# Antibody Recognition of an ArsR Family Regulator

The target is an ArsR family transcriptional regulator from Methanomassiliicoccales.

Target sequence: MDARSISRVMNDDYCARMLVWAMEAPRTVAEMSNSLGIPISACYNRVHLLEGLDLMECVERRRSPSGKFIMVYSSRIRKATIFVDRGAMRVRLELNDGKVEDLPLLDADELL

Starting antibody Fv, numbered sequentially along each chain (H: heavy, L: light, target residues unprefixed): VH: DVQLQESGPSLVKPSQTLSLTCSVTGDSISIGRWSWIRKFPGNRLEYMGYVDSSGSTFYNPSLKSRISITRDTSKNQYYLDLNSVTTEDTATYYCANEGLEYWGQGTLVTVSA VL: DIVLTQSPATLSVTPGNSVSLSCRASQSVDFALHWYQQKSHESPRLLIKYIFIRESGIPSRFRGRGRGTRFRLSINSVETEDFGMYFCQQNDNDLLTFGGGTKLEIK

In silico complex, binder last:
């Protein structure tokens, strides 16, 4: 987990809202899209992105009435703190397994 | 552990139909999207289309009147049919899963008189 | 169609040196930009998904970055096994497109 990747997702409105929404309860991609008003394709891509960053995880595979699997996701973030230290923005992420990440929060210009 | 393998003829005559089979092991084709991609001489890759979990398809507009992608979930296979081929359809054809994470080994199809 | 333009077409590098490959999209592709490696007589291999997520088994010397329409793949300390073709690919819509590729070759 590195500062560039985390900063990119924390600066993305859809990622931030999806992470928060899935903290309260496990959600399917369809539930995130419908409840948050985010296009389904944007939710799908962001779930895979967040899963790859270890910030979201599939916690259940449901079989639908048609026999297809529907993945249910939960945020792995237990707590996130954004703060200023020595004139720089930082983020402290506390994950569900007790792991803590403390990283600089880079702005959009620094990410390019 | 997902494996995909293309099979079919390596030589097809102009105006005929190119027909390929993708055999999938280690995952069910009834879930997700299953794709065909081709690589022309000169290293240009072209996405051809997919069949999804409902049996619905998407086709590259450049191919739309000539392409058909179908499946047989009981055999865990899906298929490419490309009609009315020309020498410009000579390419290596790949099948791939959703996300294009796993690819078949590819099969070279030459269209020649 | 979303056009992906890769540059340069060919990169010559001595093993141990670092390189950066460019991919530019004709319109924003959001996070939906991925990188593939293809060696001679092999199938494409997914390296990086969603701009910066390394696929399992991909060495940490491969790093992706970018935003919107401008993306880069960096390879730090190139090894002899890294020579081959590199493609970017987008799936922001159902019509997936690939870049024209960058050939990484020994100098």
């Amino acid at each position: 987990m590195d500062a560039r990747s985390i900063s990119r997702v924390m600066n993305d409105d859809y990622c931030a809202r999806m992470l928060v929404w899935a903290m309260e309860a496990p959600r399917t991609v369809a539930e995130m899209s419908n409840s948050l008003g985010i296009p389904i394709s944007a939710c799908y891509n962001r779930v895979h992105l967040l899963e790859g960053l270890d910030l979201m995880e599939c916690v259940e595979r449901r079989r639908s009435p048609s026999g297809k699997f529907i993945m249910v996701y939960s945020s792995r973030i237990r707590k996130a703190t954004i703060f200023v230290d020595r004139g720089a923005m930082r983020v402290r992420l506390e994950l569900n397994d007790g792991k803590v990440e403390d990283l600089p929060l880079l702005d959009a210009d620094e990410l390019l | 552990d997902v494996q995909l393998q293309e099979s079919g003829p390596s030589l097809v005559k102009p105006s005929q139909t190119l027909s390929l089979t993708c055999s999938v092991t280690g995952d069910s084709i009834s879930i997700g999207r299953w794709s065909w991609i081709r690589k022309f001489p000169g290293n240009r890759l072209e996405y051809m289309g997919y069949v999804d979990s409902s049996g619905s398809t998407f086709y590259n507009p450049s191919l739309k009147s000539r392409i058909s992608i179908t499946r047989d979930t009981s055999k865990n296979q899906y298929y490419l049919d490309l009609n009315s081929v020309t020498t410009e359809d000579t390419a290596t054809y790949y099948c791939a899963n959703e996300g294009l994470e796993y690819w078949g080994q590819g099969t070279l199809v030459t269209v020649s008189a | 169609d979303i056009v992906l333009t890769q540059s340069p077409a060919t990169l010559s590098v001595t093993p141990g040196n670092s390189v950066s490959l460019s991919c530019r999209a004709s319109q924003s592709v959001d996070f939906a930009l991925h990188w593939y490696q293809q060696k001679s007589h092999e199938s494409p291999r997914l390296l990086i998904k969603y701009i910066f997520i390394r696929e399992s088994g991909i060495p940490s010397r491969f790093r992706g970055r970018g935003r919107g329409t401008r993306f880069r793949l960096s390879i730090n300390s190139v090894e002899t096994e890294d020579f081959g073709m590199y493609f970017c690919q987008q799936n922001d819509n159902d019509l997936l497109t690939f870049g024209g590729g960058t050939k990484l070759e020994i100098k």

All structures and binding changes here are computed predictions, unconfirmed by measurement.

## 1. H:Ser54, L:Tyr50 and L:Phe52

The first step swaps H:serine 54 to glycine, L:tyrosine 50 to arginine and L:phenylalanine 52 to tryptophan. The serine, in CDR-H2, grazes Lys68. In CDR-L2, the tyrosine rests on the target's helical Asn45, His48 and Leu49, and the phenylalanine on Ser5, Arg8, Leu49 and Leu53.

The swaps are predicted to leave the antibody far less able to bind. No reliable pose emerges, though added charge and bulk may disturb the packing around Leu49.

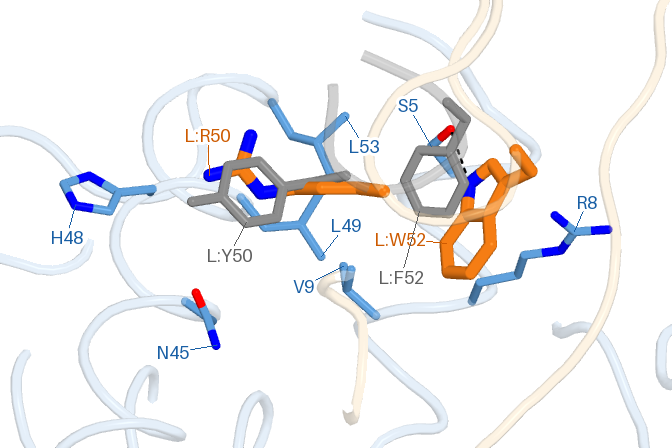
L:Phe52 to tryptophan and L:Tyr50 to arginine near Arg8, His48 and Leu49, with old side chains gray, new ones orange and target residues blue. These views use one predicted model apiece and draw its polar contacts as dashes; a bond that most other predictions lack is treated as absent in the text.

## 2. H:Ser54, L:Phe31 and L:Tyr50

This step swaps H:serine 54 to glutamine, L:phenylalanine 31 to glutamine and L:tyrosine 50 to leucine. The serine borders Lys68, the tyrosine covers Asn45, His48 and Leu49, and the CDR-L1 phenylalanine touches Arg8, Asp12, Arg46 and Leu49.

Binding is computed to be far weaker than that of the current lead, still the starting design. The variant's placement is uncertain; losing both rings beside Leu49 is a plausible cause.

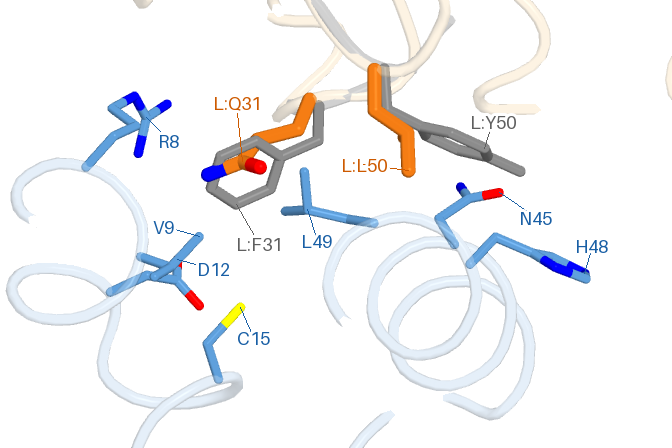
L:Phe31 to glutamine and L:Tyr50 to leucine, overlaid on the earlier pose near Arg8, Asp12 and Leu49.

## 3. L:Phe31 and L:Tyr50

The same rings flanking Leu49 change again: L:phenylalanine 31 to isoleucine and L:tyrosine 50 to isoleucine.

The variant is predicted to bind less avidly than the current lead. Both isoleucines reach Leu49, but L:Ile31 trades Arg8 and Asp12 for Asn45, which L:Ile50 loses. Hydrophobicity alone seems insufficient, perhaps because flat rings span more surface.

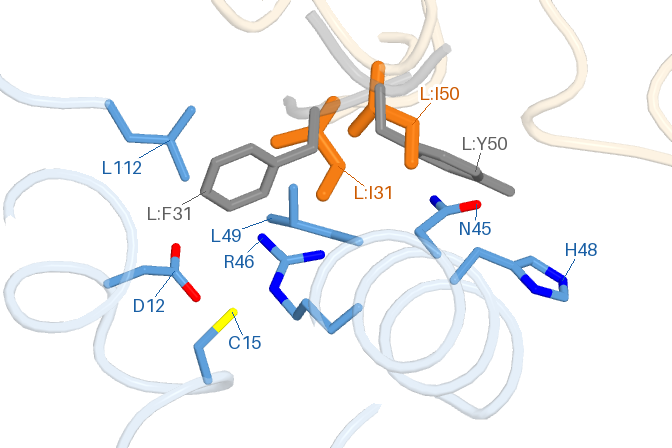
L:Phe31 and L:Tyr50 to isoleucine, near Asn45, Arg46 and Leu49.

## 4. H:Gly32 and H:Ser53

The swaps are H:glycine 32 to threonine, in CDR-H1, and H:serine 53 to glutamate, in CDR-H2. The glycine has no lasting contact, and the serine brushes Lys68.

This variant is predicted to bind more tightly and becomes the current lead. H:Glu53 lies against Lys68, while H:Thr32 stays off the target. An acid should suit the lysine, but neither swap is isolated.

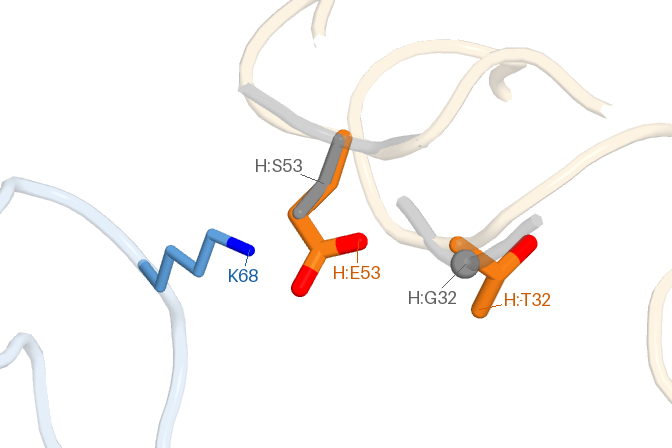
H:Ser53 to glutamate and H:Gly32 to threonine with Lys68, the old binder overlaid on the new pose.

## 5. H:Asp52 and L:Phe52

Next come H:aspartate 52 to tryptophan and L:phenylalanine 52 to threonine. The aspartate forms a salt bridge with Lys68; the phenylalanine covers Ser5, Arg8, Leu49 and Leu53.

Following these swaps, the target is expected to be bound far worse than by the current lead. H:Trp52 merely leans on Lys68, and L:Thr52 only hydrogen-bonds to Ser5. Neither contact appears to replace the lost charge pair and nonpolar cover.

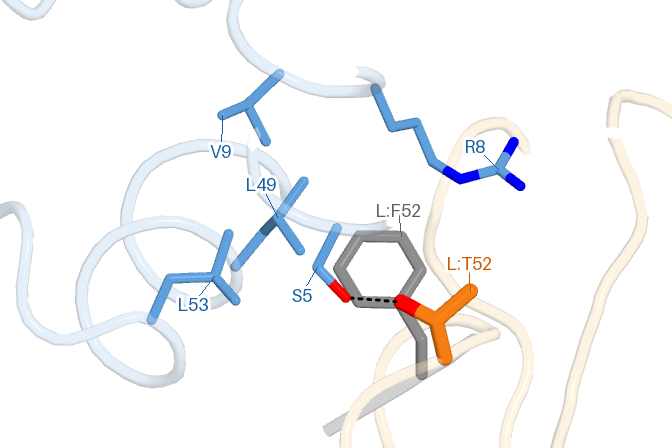
L:Phe52 to threonine, near Ser5, Arg8, Leu49 and Leu53.

## 6. L:Asp30, L:Phe31 and L:Tyr50

This step takes L:aspartate 30 to threonine, L:phenylalanine 31 to serine and L:tyrosine 50 to glycine. The aspartate pairs with Arg46, and both rings meet Leu49.

The predicted hold on the target is far looser. The model settles on no dependable arrangement, probably because a salt bridge and two broad side chains disappear together.

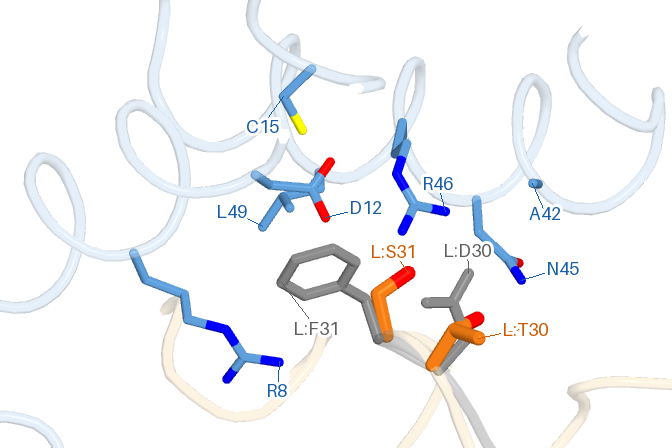
L:Phe31 to serine and L:Asp30 to threonine, overlaid on the earlier pose near Arg46 and Leu49.

## 7. L:Asp30, L:Phe31 and L:Ile51

The swaps are L:aspartate 30 to asparagine, L:phenylalanine 31 to tryptophan and L:isoleucine 51 to glutamine. The aspartate bridges to Arg46, while the phenylalanine's contacts include Arg8, which the isoleucine skims.

These are expected to leave the antibody far less able to bind. L:Asn30 touches Asn45 instead of Arg46. L:Trp31 keeps its other partners but loses Arg8, as do L:Gln51 and the framework's L:Gly66 and L:Arg67. The missing charge and the retreat from Arg8 may both contribute.

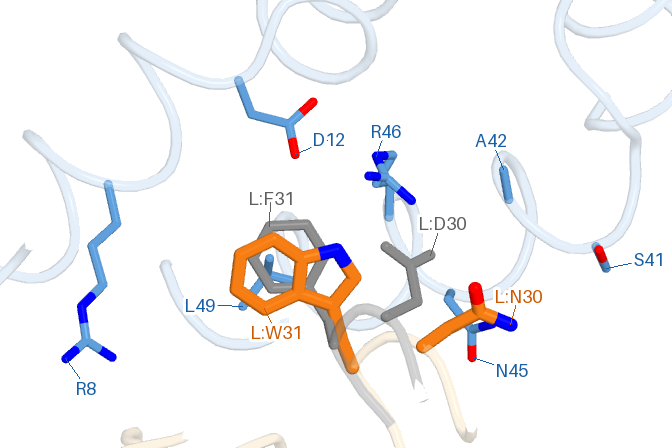
L:Phe31 to tryptophan and L:Asp30 to asparagine, near Arg8, Asn45 and Arg46.

## 8. L:Asp30

Here L:aspartate 30 to threonine is tested alone, at the salt bridge with Arg46.

Modelled binding is weaker than the current lead's. The neutral threonine hardly reaches Arg46, suggesting that the charge pair matters in its own right.

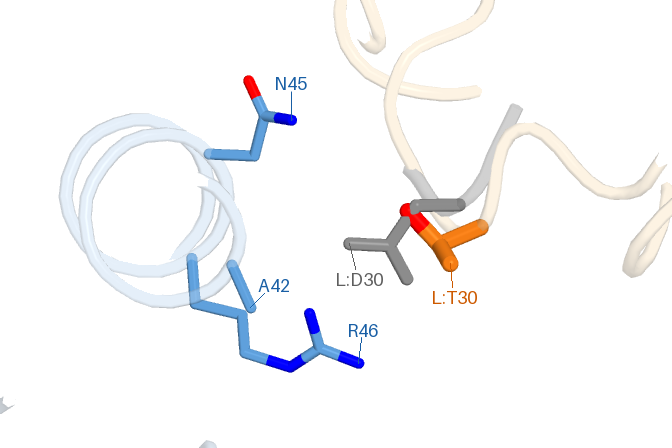
L:Asp30 to threonine, near Ala42, Asn45 and Arg46.

## 9. L:Asn91

The swap is L:asparagine 91 to serine, at a CDR-L3 position without persistent target contact.

The variant is predicted to bind more avidly and becomes the current lead. The serine makes no stable contact either, although H:Ser54 gains a hydrogen bond to Lys68. The effect is presumably indirect; local contacts do not explain it.

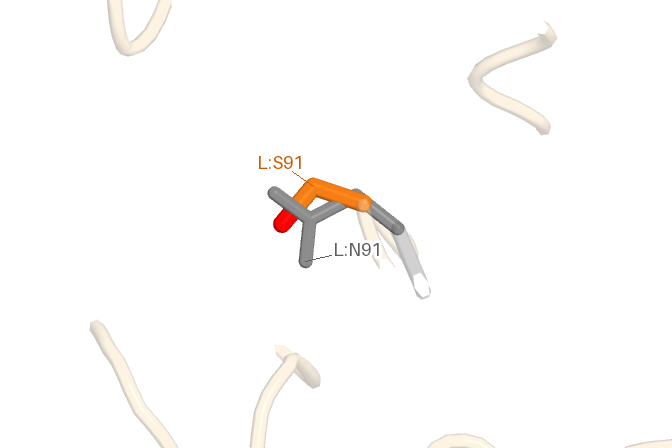
L:Asn91 to serine, with no target residue near enough to draw.

## 10. L:Ile53

This step shortens L:isoleucine 53 to valine, where CDR-L2 meets Leu49, Gly52 and Leu53.

Predicted binding is about unchanged, so the current lead stays. Valine keeps Gly52 and Leu53, and its lost contact with Leu49 seems dispensable.

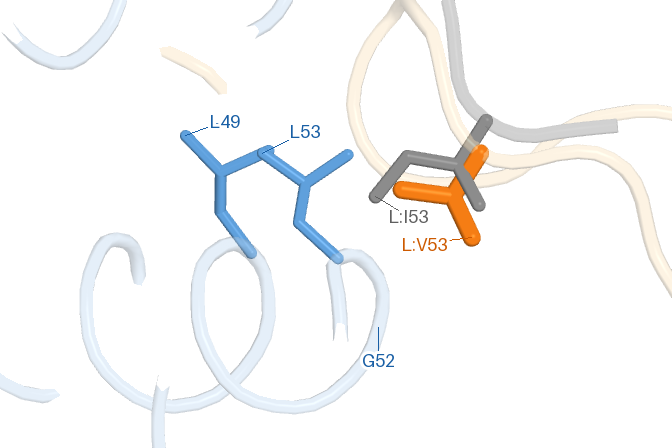
L:Ile53 to valine, near Leu49, Gly52 and Leu53.

## 11. H:Ser54 and L:Asp30

The swaps are H:serine 54 to arginine and L:aspartate 30 to glutamate. The serine nestles against Gly67 and hydrogen-bonds to Lys68; the aspartate engages Asn45 and Arg46.

Afterwards, the target is expected to be bound far worse. L:Glu30 keeps the salt bridge but loses Asn45. H:Arg54 puts positive charge beside Lys68, and both H:Asp52's salt bridge and H:Glu53's hydrogen bond to the Phe69 backbone vanish. Repulsion or crowding is plausible, though the glutamate may contribute.

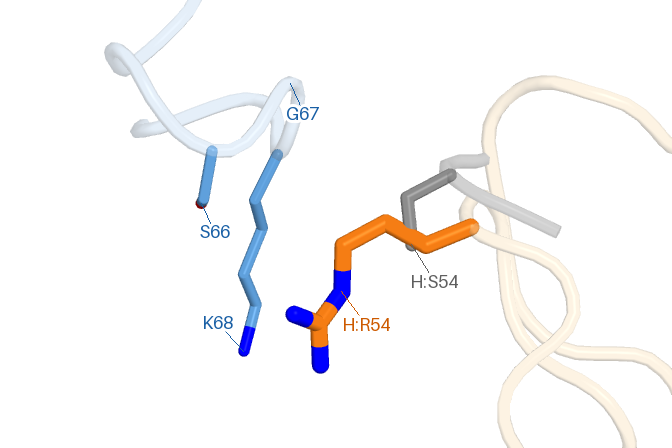
H:Ser54 to arginine, near Ser66, Gly67 and Lys68.

## 12. H:Arg33, H:Gly99 and L:Ile53

This step combines H:arginine 33 to lysine, H:glycine 99 to phenylalanine and L:isoleucine 53 to valine. Only the isoleucine regularly touches the target, at Leu49, Gly52 and Leu53.

The computed hold is tighter, and all three swaps enter the current lead. H:Phe99, in CDR-H3, now meets His48, H:Lys33 stays clear, and L:Val53 again gives up Leu49. Since valine alone made little difference, the new ring contact is an attractive explanation, but the lysine's share is unknown.

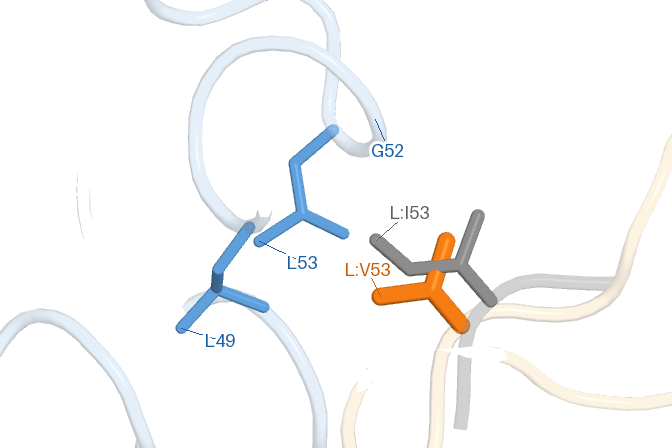
L:Ile53 to valine, beside Leu49, Gly52 and Leu53.

## 13. H:Glu53

The swap is H:glutamate 53 to aspartate. The glutamate lies along Lys68 and hydrogen-bonds to the Phe69 backbone.

This is predicted to leave the antibody about as able to bind, and is not retained. Aspartate preserves both contacts and also rests on Phe69, so either acid's length seems to fit.

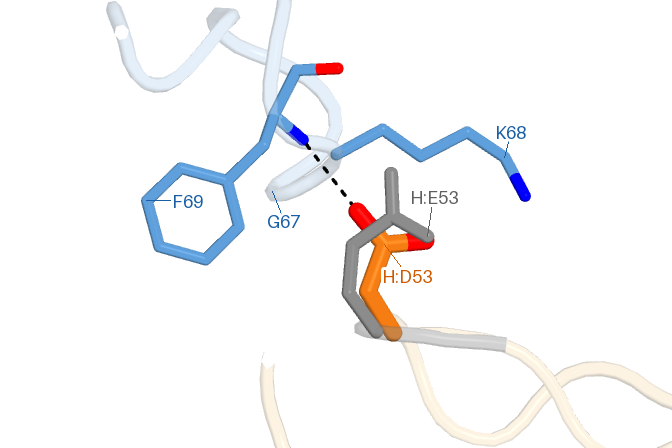
H:Glu53 to aspartate, near Gly67, Lys68 and Phe69.

## 14. H:Ser54 and L:Ala32

The swaps are H:serine 54 to leucine and L:alanine 32 to lysine. The serine sits against Gly67 and Lys68, and the alanine just reaches Asn45.

Binding is predicted to be far weaker than the current lead's. L:Lys32 presses on Asn45 and L:Tyr50 gains hydrogen bonds to Asn45 and His48. H:Leu54 still touches Lys68, but the heavy chain loses its salt bridge there and its contacts with Phe69. Either larger residue could be displacing it.

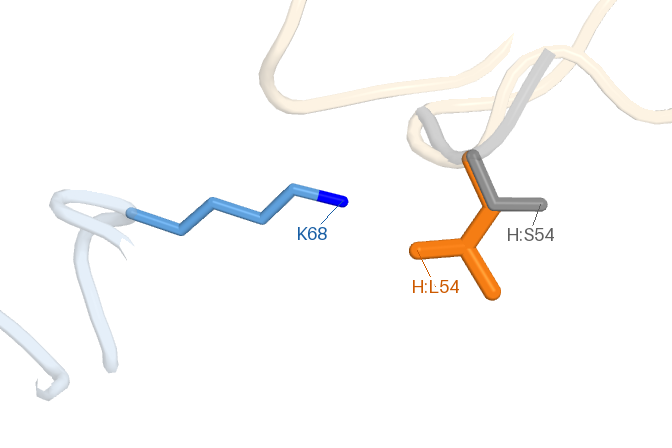
H:Ser54 to leucine beside Lys68, the old binder overlaid on the new pose.

## 15. H:Glu53 and L:Ser91

This step takes H:glutamate 53 to serine and L:serine 91 to threonine. The glutamate contacts Lys68 and the Phe69 backbone; the serine now grazes Asn45.

The variant is expected to bind about as well as the current lead, which stays. H:Ser53 gives up packing on Lys68 but keeps the backbone hydrogen bond, L:Thr91 still grazes Asn45, and H:Ile31 gains Arg61. An acid at H:53 thus appears optional in this setting.

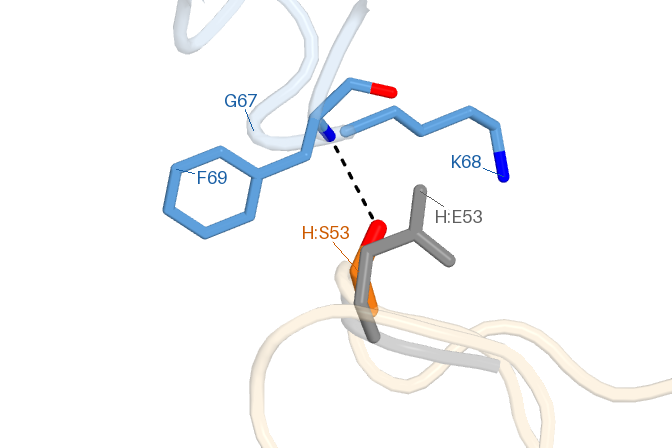
H:Glu53 to serine, near Gly67, Lys68 and Phe69.

## 16. H:Asp52 and L:Phe52

The swaps are H:aspartate 52 to asparagine and L:phenylalanine 52 to tryptophan. The aspartate pairs with Lys68, and the phenylalanine spans Ser5, Arg8, Leu49 and Leu53.

This variant is predicted to bind far more loosely. H:Asn52 loses touch with the target, and L:Trp52 gains a hydrogen bond to Ser5 but leaves Leu53. H:Glu53 also releases Phe69, and L:Phe31 releases Arg8. Lost charge, an oversized ring or both may be responsible.

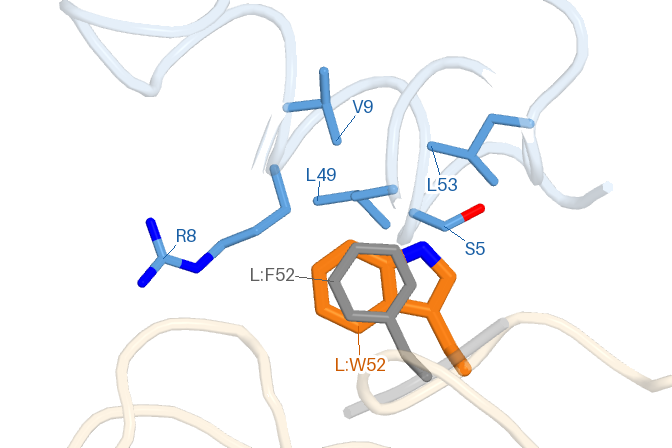
L:Phe52 to tryptophan, near Ser5, Arg8, Leu49 and Leu53.

## What the predictions favor

The best design comes from step 12 and carries H:Thr32, H:Lys33, H:Glu53, H:Phe99, L:Val53 and L:Ser91. It is confidently modelled and predicted to bind far better than the start.

Final sequence: VH: DVQLQESGPSLVKPSQTLSLTCSVTGDSISITKWSWIRKFPGNRLEYMGYVDESGSTFYNPSLKSRISITRDTSKNQYYLDLNSVTTEDTATYYCANEFLEYWGQGTLVTVSA VL: DIVLTQSPATLSVTPGNSVSLSCRASQSVDFALHWYQQKSHESPRLLIKYIFVRESGIPSRFRGRGRGTRFRLSINSVETEDFGMYFCQQSDNDLLTFGGGTKLEIK

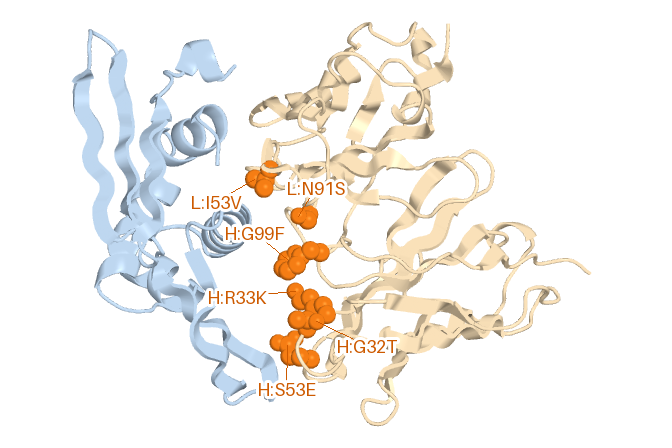
The final complex, target pale blue and antibody pale orange, with side chains that differ from the start as orange spheres.

On the target's helices, the predictions favor aromatic cover around Leu49 from L:Phe31, L:Tyr50 and L:Phe52, with H:Phe99 beside His48 and valine or isoleucine at L:53. They also favor aspartates at L:30 and H:52, opposite Arg46 and Lys68. Along the strand from Gly67 to Phe69, they prefer serine at H:54 and accept glutamate, aspartate or serine at H:53 as a backbone hydrogen-bond partner. Off the main contacts, serine is favored over asparagine at L:91.

The swaps to avoid appear to be those that neutralize either aspartate, shrink or enlarge the light-chain rings, or put bulk or positive charge at H:54. Of these, only the cost of changing L:Asp30 is isolated; the rest is inferred from combined swaps.